# Changes to a nanobody against BMI-1-A

The target was Polycomb complex protein BMI-1-A, or a portion of it: MSLLKMPLQQLNPHIMCVLCAGYLVDATTIIECLHSFCRSCIVKYLQSSHHCPVCDAEVHKTKPLLHIRPDRPLQDIVNKLVPGLVYDETQSPPGIRRKDRKRRHCSHR

The starting nanobody, numbered sequentially rather than by an antibody scheme: QVQLVESGGGLVQAGGSLKVSCAASGRISRNSVMAWFRQAPGKEREFVSGIIGPSFTRYADSVKGRFTISRDNTKNTVSLQMDSLKPEDTAVYYCAAQTPYGALSRDPEEYDYWGQGTQVTVSS

This is the structural model for those sequences.
């Protein structure tokens, strides 16, 4: 109830992964620039690039996977703000665009 | 300030292969999202494939395993290699971009720049 006081459109840039265009799953943050992604997305991305997908900062010269960390506080926030995406699709939570429901999750697993 | 031009469309028999390419002019960065959409007559434009960075890719389920997206940043070009083509793949194929940065989205409304499209026709 109270997590709908702010429109999700204002929050989306902070709780979505640019790599999959869905809400964060296993939120993982680059230590150097503090941008966050789904764990499966950033791990896959860093196999072929050593730079942040958002700001292009170098993550690490040779071992970028040692320079990301799980972000449990961020993931907890995401889980609390977006509970309606698991409900009946005929009901949309306030502040969630119809197209945001369609792209809710990273297809990890 | 970015222009996208598709090429390489044509007529091909079912089971055949075709490569479509998209040349971008203007400022394209490694963080830019480049994507292919397609539109068959009477249908909505649908996501086919997208790429961000050198090789982070996504595919629509209907083309996964048959289509390969690739990117050559030195030529500002994204290509879509289409193998095992089916009549259902017949459509106008559009190149789209979000630059200098964006999310790799299946939603066409998230893309700022579009090409004119190139026709791909797959005959039985």
């Amino acid at each position: 109830m109270s997590l709908l006081k702010m429109p999700l459109q204002q929050l989306n840039p902070h709780i979505m992964c640019v790599l999959c265009a869905g809400y964060l799953v296993d939120a993982t943050t680059i230590i150097e620039c503090l941008h966050s992604f789904c764990r499966s997305c950033i791990v896959k991305y860093l196999q072929s690039s050593h730079h942040c997908p958002v700001c292009d900062a170098e993550v690490h010269k040779t071992k970028p996977l040692l320079h990301i960390r799980p972000d449990r506080p961020l993931q907890d926030i995401v889980n609390k703000l977006v509970p309606g995406l698991v409900y009946d699709e005929t009901q949309s939570p306030p502040g969630i665009r119809r197209k945001d429901r369609k792209r809710r999750h990273c297809s990890h697993r | 300030q970015v222009q996208l031009v598709e090429s390489g469309g044509g007529l091909v028999q079912a089971g055949g292969s075709l490569k479509v390419s998209c040349a971008a002019s203007g400022r394209i960065s490694r963080n830019s999202v480049m994507a292919w959409f397609r539109q068959a007559p009477g249908k909505e434009r649908e996501f086919v494939s997208g790429i961000i960075g050198p090789s982070f890719t996504r595919y629509a389920d209907s083309v996964k395993g048959r289509f390969t997206i690739s990117r050559d940043n030195t030529k500002n070009t994204v290509s879509l290699q289409m193998d095992s083509l089916k009549p259902e793949d017949t459509a106008v194929y559009y190149c789209a971009a979000q630059t200098p940065y964006g999310a790799l989205s299946r939603d066409p409304e998230e893309y700022d720049y579009w090409g004119q499209g190139t026709q791909v026709t797959v005959s039985s």

Nothing was measured at the bench: all structures and effects on binding are model predictions.

## Thr99Arg

The first mutant replaced Thr99, a residue in the nanobody's CDR3 with no steady hold on the target. Predicted binding was essentially unchanged. Arginine found no lasting partner either, so its length and charge apparently added nothing. The starting design remained the template for further changes.

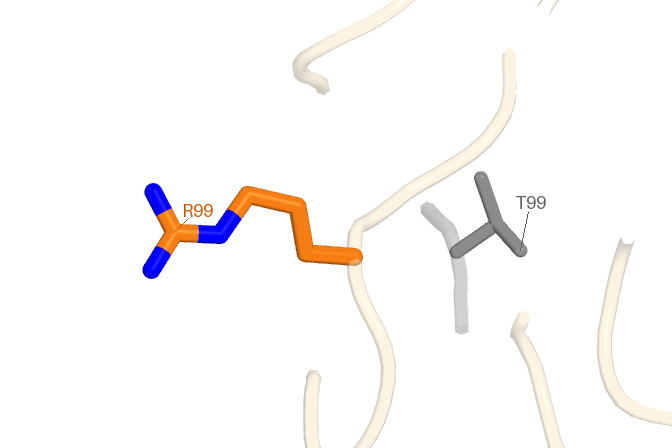
Thr99Arg has no target residue near enough to draw; close-ups show old side chains in gray, new ones in orange and target residues in blue. Only one of the repeated predictions is pictured each time, with dashes for its possible hydrogen bonds; a bond that most other predictions lack is treated as absent in the text.

## Ile52Ala/Leu104Ala

Ile52 in CDR2 lay against target Leu19, while Leu104 in CDR3 made a backbone-to-backbone hydrogen bond with target Val18. With both shortened to alanine, predicted affinity decreased sharply, and the complex could not be modelled reliably. Alanine can still form backbone bonds, so lost hydrophobic bulk at either position was a plausible cause. Neither change was kept.

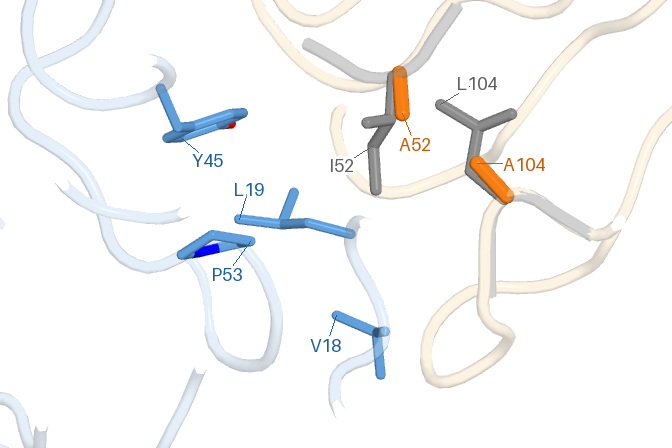
Ile52Ala/Leu104Ala, overlaid on the template's pose, with target Val18, Leu19, Tyr45 and Pro53.

## Thr99Arg/Tyr101Gly

Arginine returned at the non-contacting position 99, now with glycine replacing CDR3 Tyr101, which had rested on target Val54. Predicted binding was greatly improved, and this mutant became the template.

Arg99 still had no steady contact, Gly101 only grazed target Val18, and the nanobody's Ile52 gained packing against Val18. Since Thr99Arg alone had been neutral, the gain probably came from Tyr101Gly, perhaps helped by the arginine. Removing the ring may have let the loop settle more comfortably.

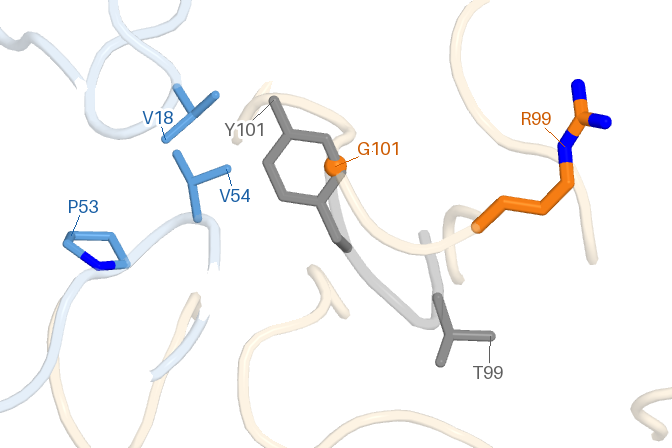
Thr99Arg/Tyr101Gly with target Val18, Pro53 and Val54.

## Arg30Gly/Leu104Phe

Arg30 in CDR1 packed against target Asp56 and formed a salt bridge with it. It became glycine, while Leu104, the backbone partner of target Val18, became phenylalanine. The pair brought a large decrease in predicted affinity and was dropped. No dependable pose emerged. Glycine might have loosened CDR1, or the aromatic ring might have crowded the backbone pairing.

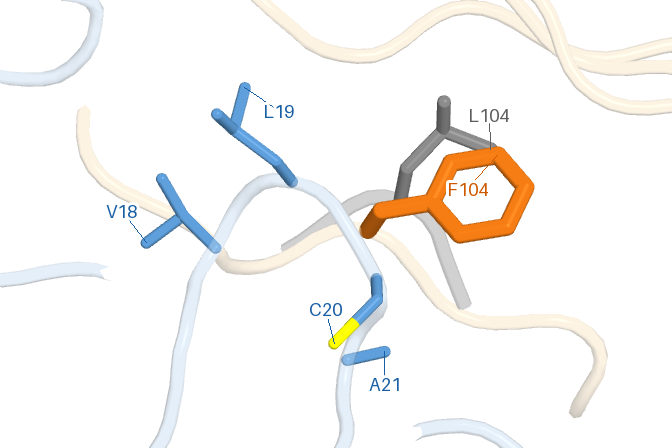
Leu104Phe, superposed on the template's pose, beside target Val18, Leu19, Cys20 and Ala21.

## Arg30Leu/Ser105Thr

Here leucine replaced Arg30, the salt-bridge partner of target Asp56, and threonine replaced CDR3 Ser105, which brushed target Ala21. Predicted binding stayed about the same, and so the template stood.

Leu30 made no steady contact, and Thr105 touched Ala21 just as lightly. Elsewhere, the nanobody's Pro54 gained packing on target Ser48, its Asn31 lost a hydrogen bond to the target's Pro53 backbone, and its Ile52 lost contact with Val18. The salt bridge therefore looked dispensable, casting more suspicion on Leu104Phe in the previous mutant.

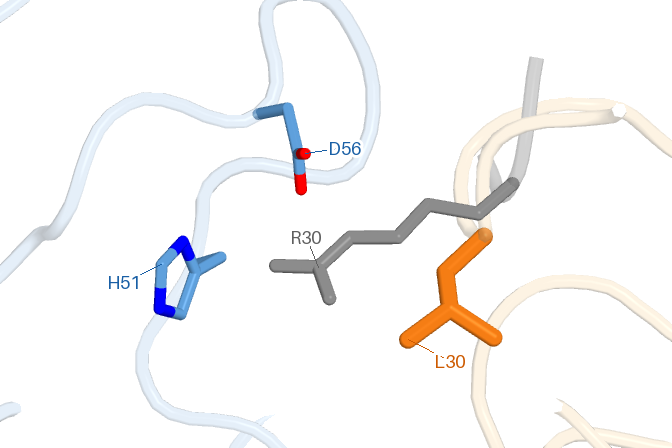
Arg30Leu with target His51 and Asp56.

## Arg58Tyr/Leu104Pro

Arg58 in CDR2 leaned on target Cys20 and hydrogen-bonded to its backbone, close to where Leu104 paired with target Val18. Changing them to tyrosine and proline greatly reduced predicted binding, and the mutant was set aside with its placement uncertain. Tyrosine cannot reproduce arginine's flexible reach, and proline constrains the backbone and lacks an amide hydrogen. Either could have disrupted the bonding to this target loop.

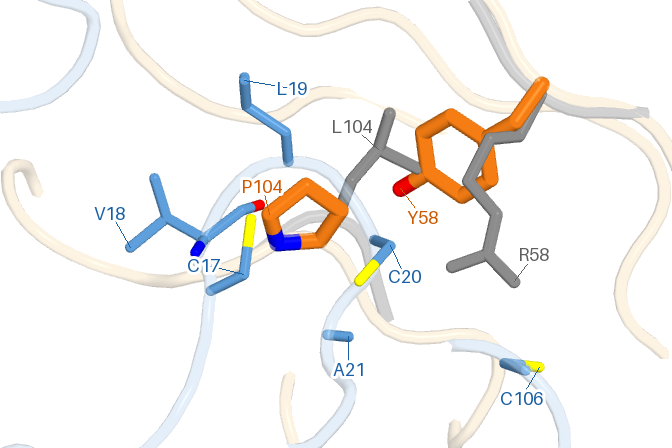
Arg58Tyr/Leu104Pro, laid onto the template's pose, with target residues including Val18, Leu19, Cys20 and Ala21.

## Gly53Pro

Gly53 in CDR2 made only glancing contact with target Tyr45. With proline there, predicted affinity decreased steeply, so glycine stayed. The model could not place the nanobody with confidence. So faint a contact hardly explained the loss; more likely, the loop needed glycine's small size or backbone freedom.

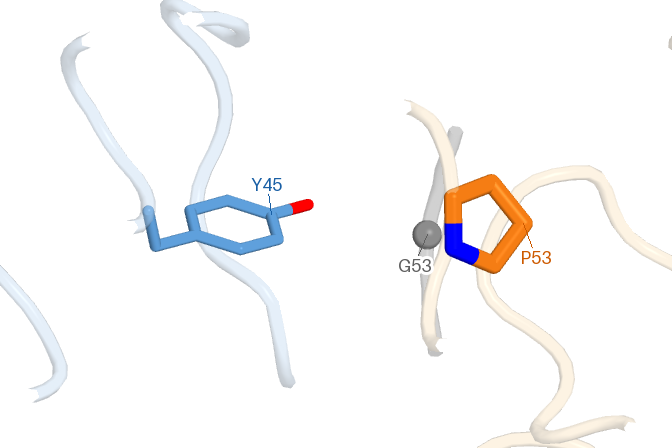
Gly53Pro next to target Tyr45.

## Ile52Leu/Arg58Lys

These were conservative changes in CDR2, at Ile52, which sat against target Val18 and Leu19, and Arg58, which packed and hydrogen-bonded at target Cys20. Predicted binding was strongly reduced, and neither was retained. There was no trustworthy pose to inspect. Leucine branches differently from isoleucine and lysine lacks the guanidinium group, so exact shape may have mattered at one or both sites.

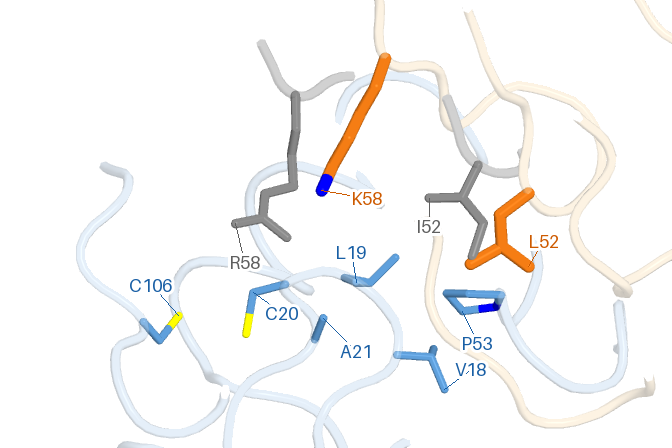
Ile52Leu/Arg58Lys with target residues including Val18, Leu19, Cys20 and Pro53.

## Gly53Leu/Leu104Ile

Leucine replaced Gly53, at the edge of target Tyr45, and isoleucine replaced Leu104, backbone-bonded to target Val18. A large decrease in predicted affinity ruled the mutant out, and its binding mode was unresolved. The result fitted a need for glycine at 53, although isoleucine's branching next to the backbone could also have disturbed position 104.

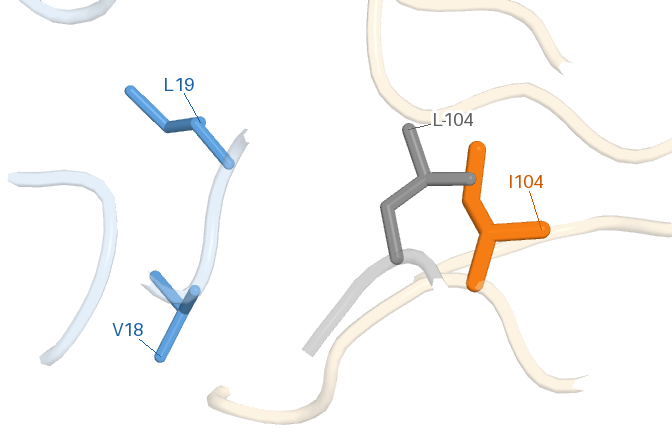
Leu104Ile beside target Val18 and Leu19.

## Asn31Tyr/Phe56Gln

Asn31 in CDR1 hydrogen-bonded to the backbone of target Pro53 and Val54. Phe56 in CDR2 nestled against target Leu19, Cys41, Lys44 and Tyr45. Swapping in tyrosine and glutamine, respectively, reduced predicted binding severely, and the template was retained. No convincing complex resulted. The mutant had given up both a compact hydrogen-bonding amide and a ring suited to a largely nonpolar patch, and their shares could not be separated.

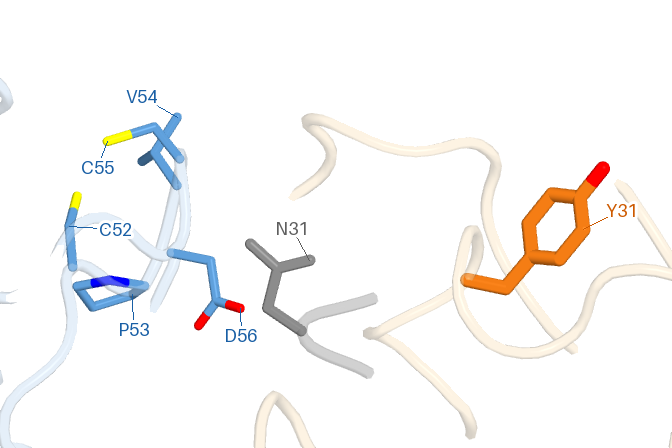
Asn31Tyr, overlaid on the template's pose, with target Cys52, Pro53, Val54, Cys55 and Asp56.

## Ala103Pro

Ala103 in CDR3 lay against target Val18 and Ala21. On changing it to proline, predicted affinity increased, and the mutant became the new template.

Pro103 kept the same partners. The nanobody's Asn31 gained packing on target Asp56 and its Pro54 on target Ser48, while its Ile52 lost contact with Val18. Proline probably offered a little more nonpolar surface and stiffened the loop just before Leu104's backbone bond.

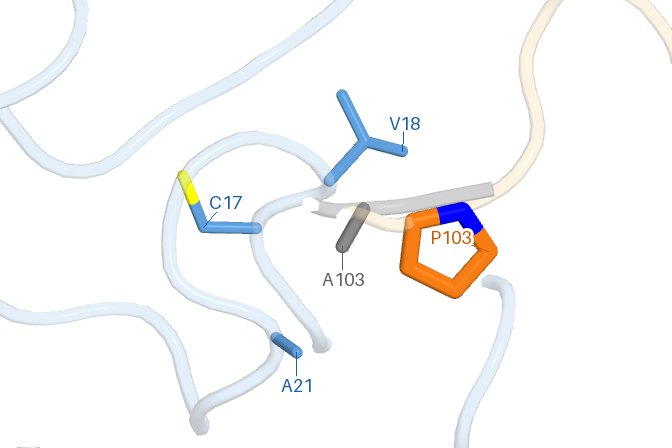
Ala103Pro with target Cys17, Val18 and Ala21.

## Phe56Glu/Ser105Leu

Glutamate took the place of Phe56 against target Leu19, Cys41, Lys44 and Tyr45, and leucine replaced Ser105, which skimmed target Ala21. Predicted binding was much reduced, and both changes were discarded. The pose was unreliable. Despite the nearby Lys44, a carboxylate probably suited this patch poorly, though the bulk of Leu105 may have contributed.

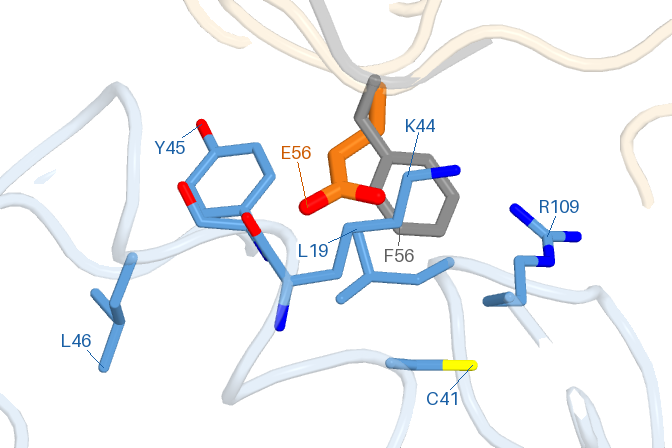
Phe56Glu, superposed on the template's pose, with target residues including Leu19, Cys41, Lys44 and Tyr45.

## Ser55Pro/Leu104His

This mutant changed CDR2 Ser55, hydrogen-bonded to target Ser48, along with Leu104, the backbone partner of target Val18. Predicted affinity decreased heavily, leaving the template as it was. The model settled on no clear arrangement. Proline removed the serine's hydroxyl, and histidine put a polar ring in place of an aliphatic chain; either might have been responsible.

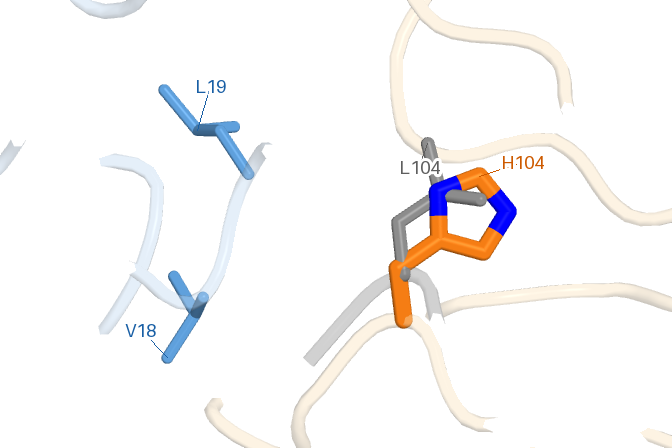
Leu104His near target Val18 and Leu19.

## Ile52Met/Gly102Met

Methionine replaced both Ile52, now lying against target Leu19 and Tyr45, and CDR3 Gly102, which just reached target Val18. Predicted binding was substantially reduced, so neither was carried forward.

Met52 contacted Val18 and Leu19 but not Tyr45, and Met102 still only grazed Val18. The nanobody's Arg30 lost its packing on target His51, and its Arg58 lost the hydrogen bond to the Cys20 backbone. The longer side chains may have nudged the interface out of alignment.

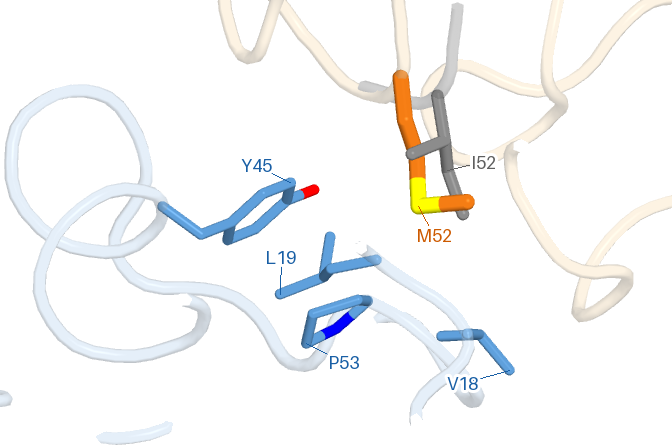
Ile52Met with target Val18, Leu19, Tyr45 and Pro53.

## Arg106Ser/Glu110Thr

Neither of these CDR3 residues had a steady target contact in the template, although Glu110 had formed a salt bridge with target Arg103 in the starting design. Replacing them with serine and threonine improved predicted binding, and the mutant became the template.

Neither new residue engaged the target steadily, and the nanobody's Arg58 lost its packing on Cys20. The contacts did not explain the gain, nor could it be assigned to one change.

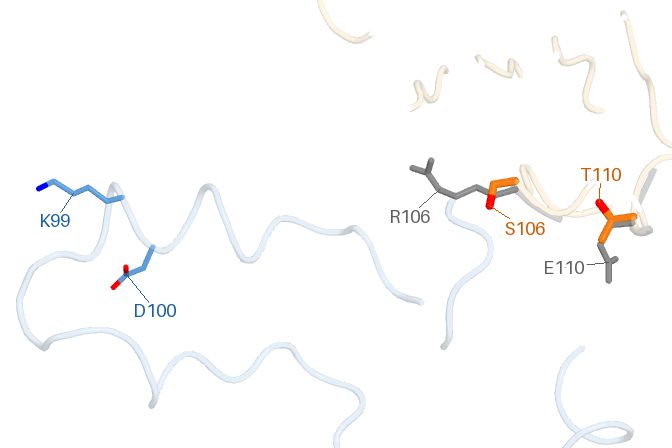
Arg106Ser/Glu110Thr with target Lys99 and Asp100.

## Phe56Pro

Phe56, still seated against target Leu19, Cys41, Lys44 and Tyr45, was changed on its own to proline. Predicted affinity decreased drastically, and phenylalanine was kept. No credible pose was found. Proline may have distorted CDR2, but together with the glutamine and glutamate mutants, the result suggested that this patch needed a large nonpolar side chain.

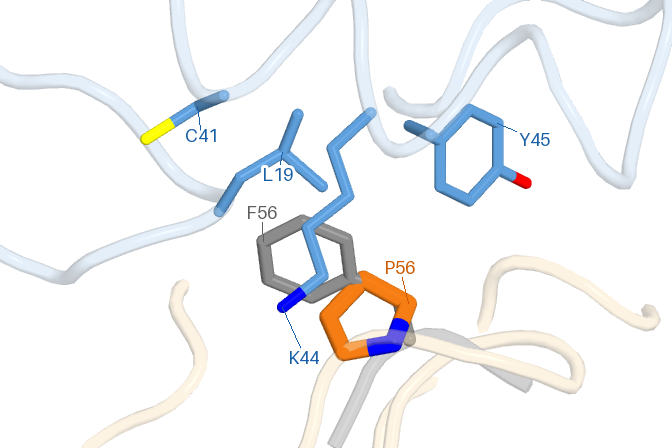
Phe56Pro with target Leu19, Cys41, Lys44 and Tyr45.

## The final design

The best design carried Thr99Arg/Tyr101Gly/Ala103Pro/Arg106Ser/Glu110Thr, all in CDR3. Its interface was modelled with confidence, and predicted binding was greatly improved over the start.

Its sequence was: QVQLVESGGGLVQAGGSLKVSCAASGRISRNSVMAWFRQAPGKEREFVSGIIGPSFTRYADSVKGRFTISRDNTKNTVSLQMDSLKPEDTAVYYCAAQRPGGPLSSDPETYDYWGQGTQVTVSS

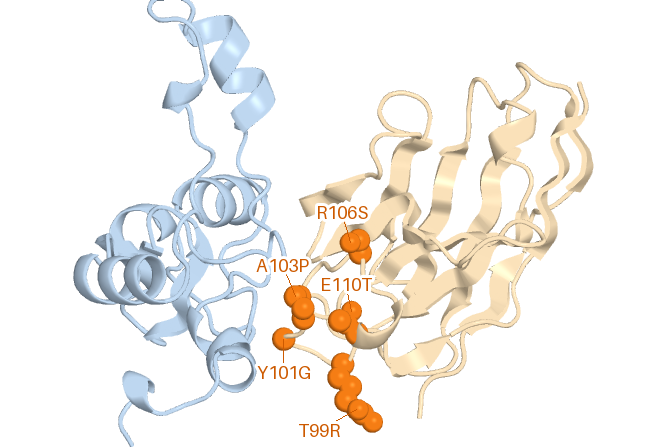
The whole final complex, with the target in pale blue, the nanobody in pale orange and side chains that differ from the start as orange spheres.

## What this target wants from a binder

The predictions favored a large nonpolar side chain at nanobody position 56, where phenylalanine covered target Leu19, Cys41, Lys44 and Tyr45. Around it, CDR2 did best with Ile52 against target Leu19, glycine at 53, Pro54 against target Ser48 and Ser49, and Ser55 hydrogen-bonded to Ser48. In CDR1, Asn31 supplied a small amide for the target's Val54 backbone.

In CDR3, they favored glycine at 101, proline at 103 against target Val18 and Ala21, and Leu104 paired with the Val18 backbone. Small polar residues at 106 and 110 helped as a pair. The starting salt bridges were absent from the final interface and appeared unnecessary.

The clearest things to avoid were proline at 53 or 56 and, less certainly, polar residues at 56. Every mutant altering Asn31, Ile52, Ser55, Arg58, Gly102 or Leu104 also had much lower predicted affinity, but each carried a second change, so the case for preserving these residues remains suggestive.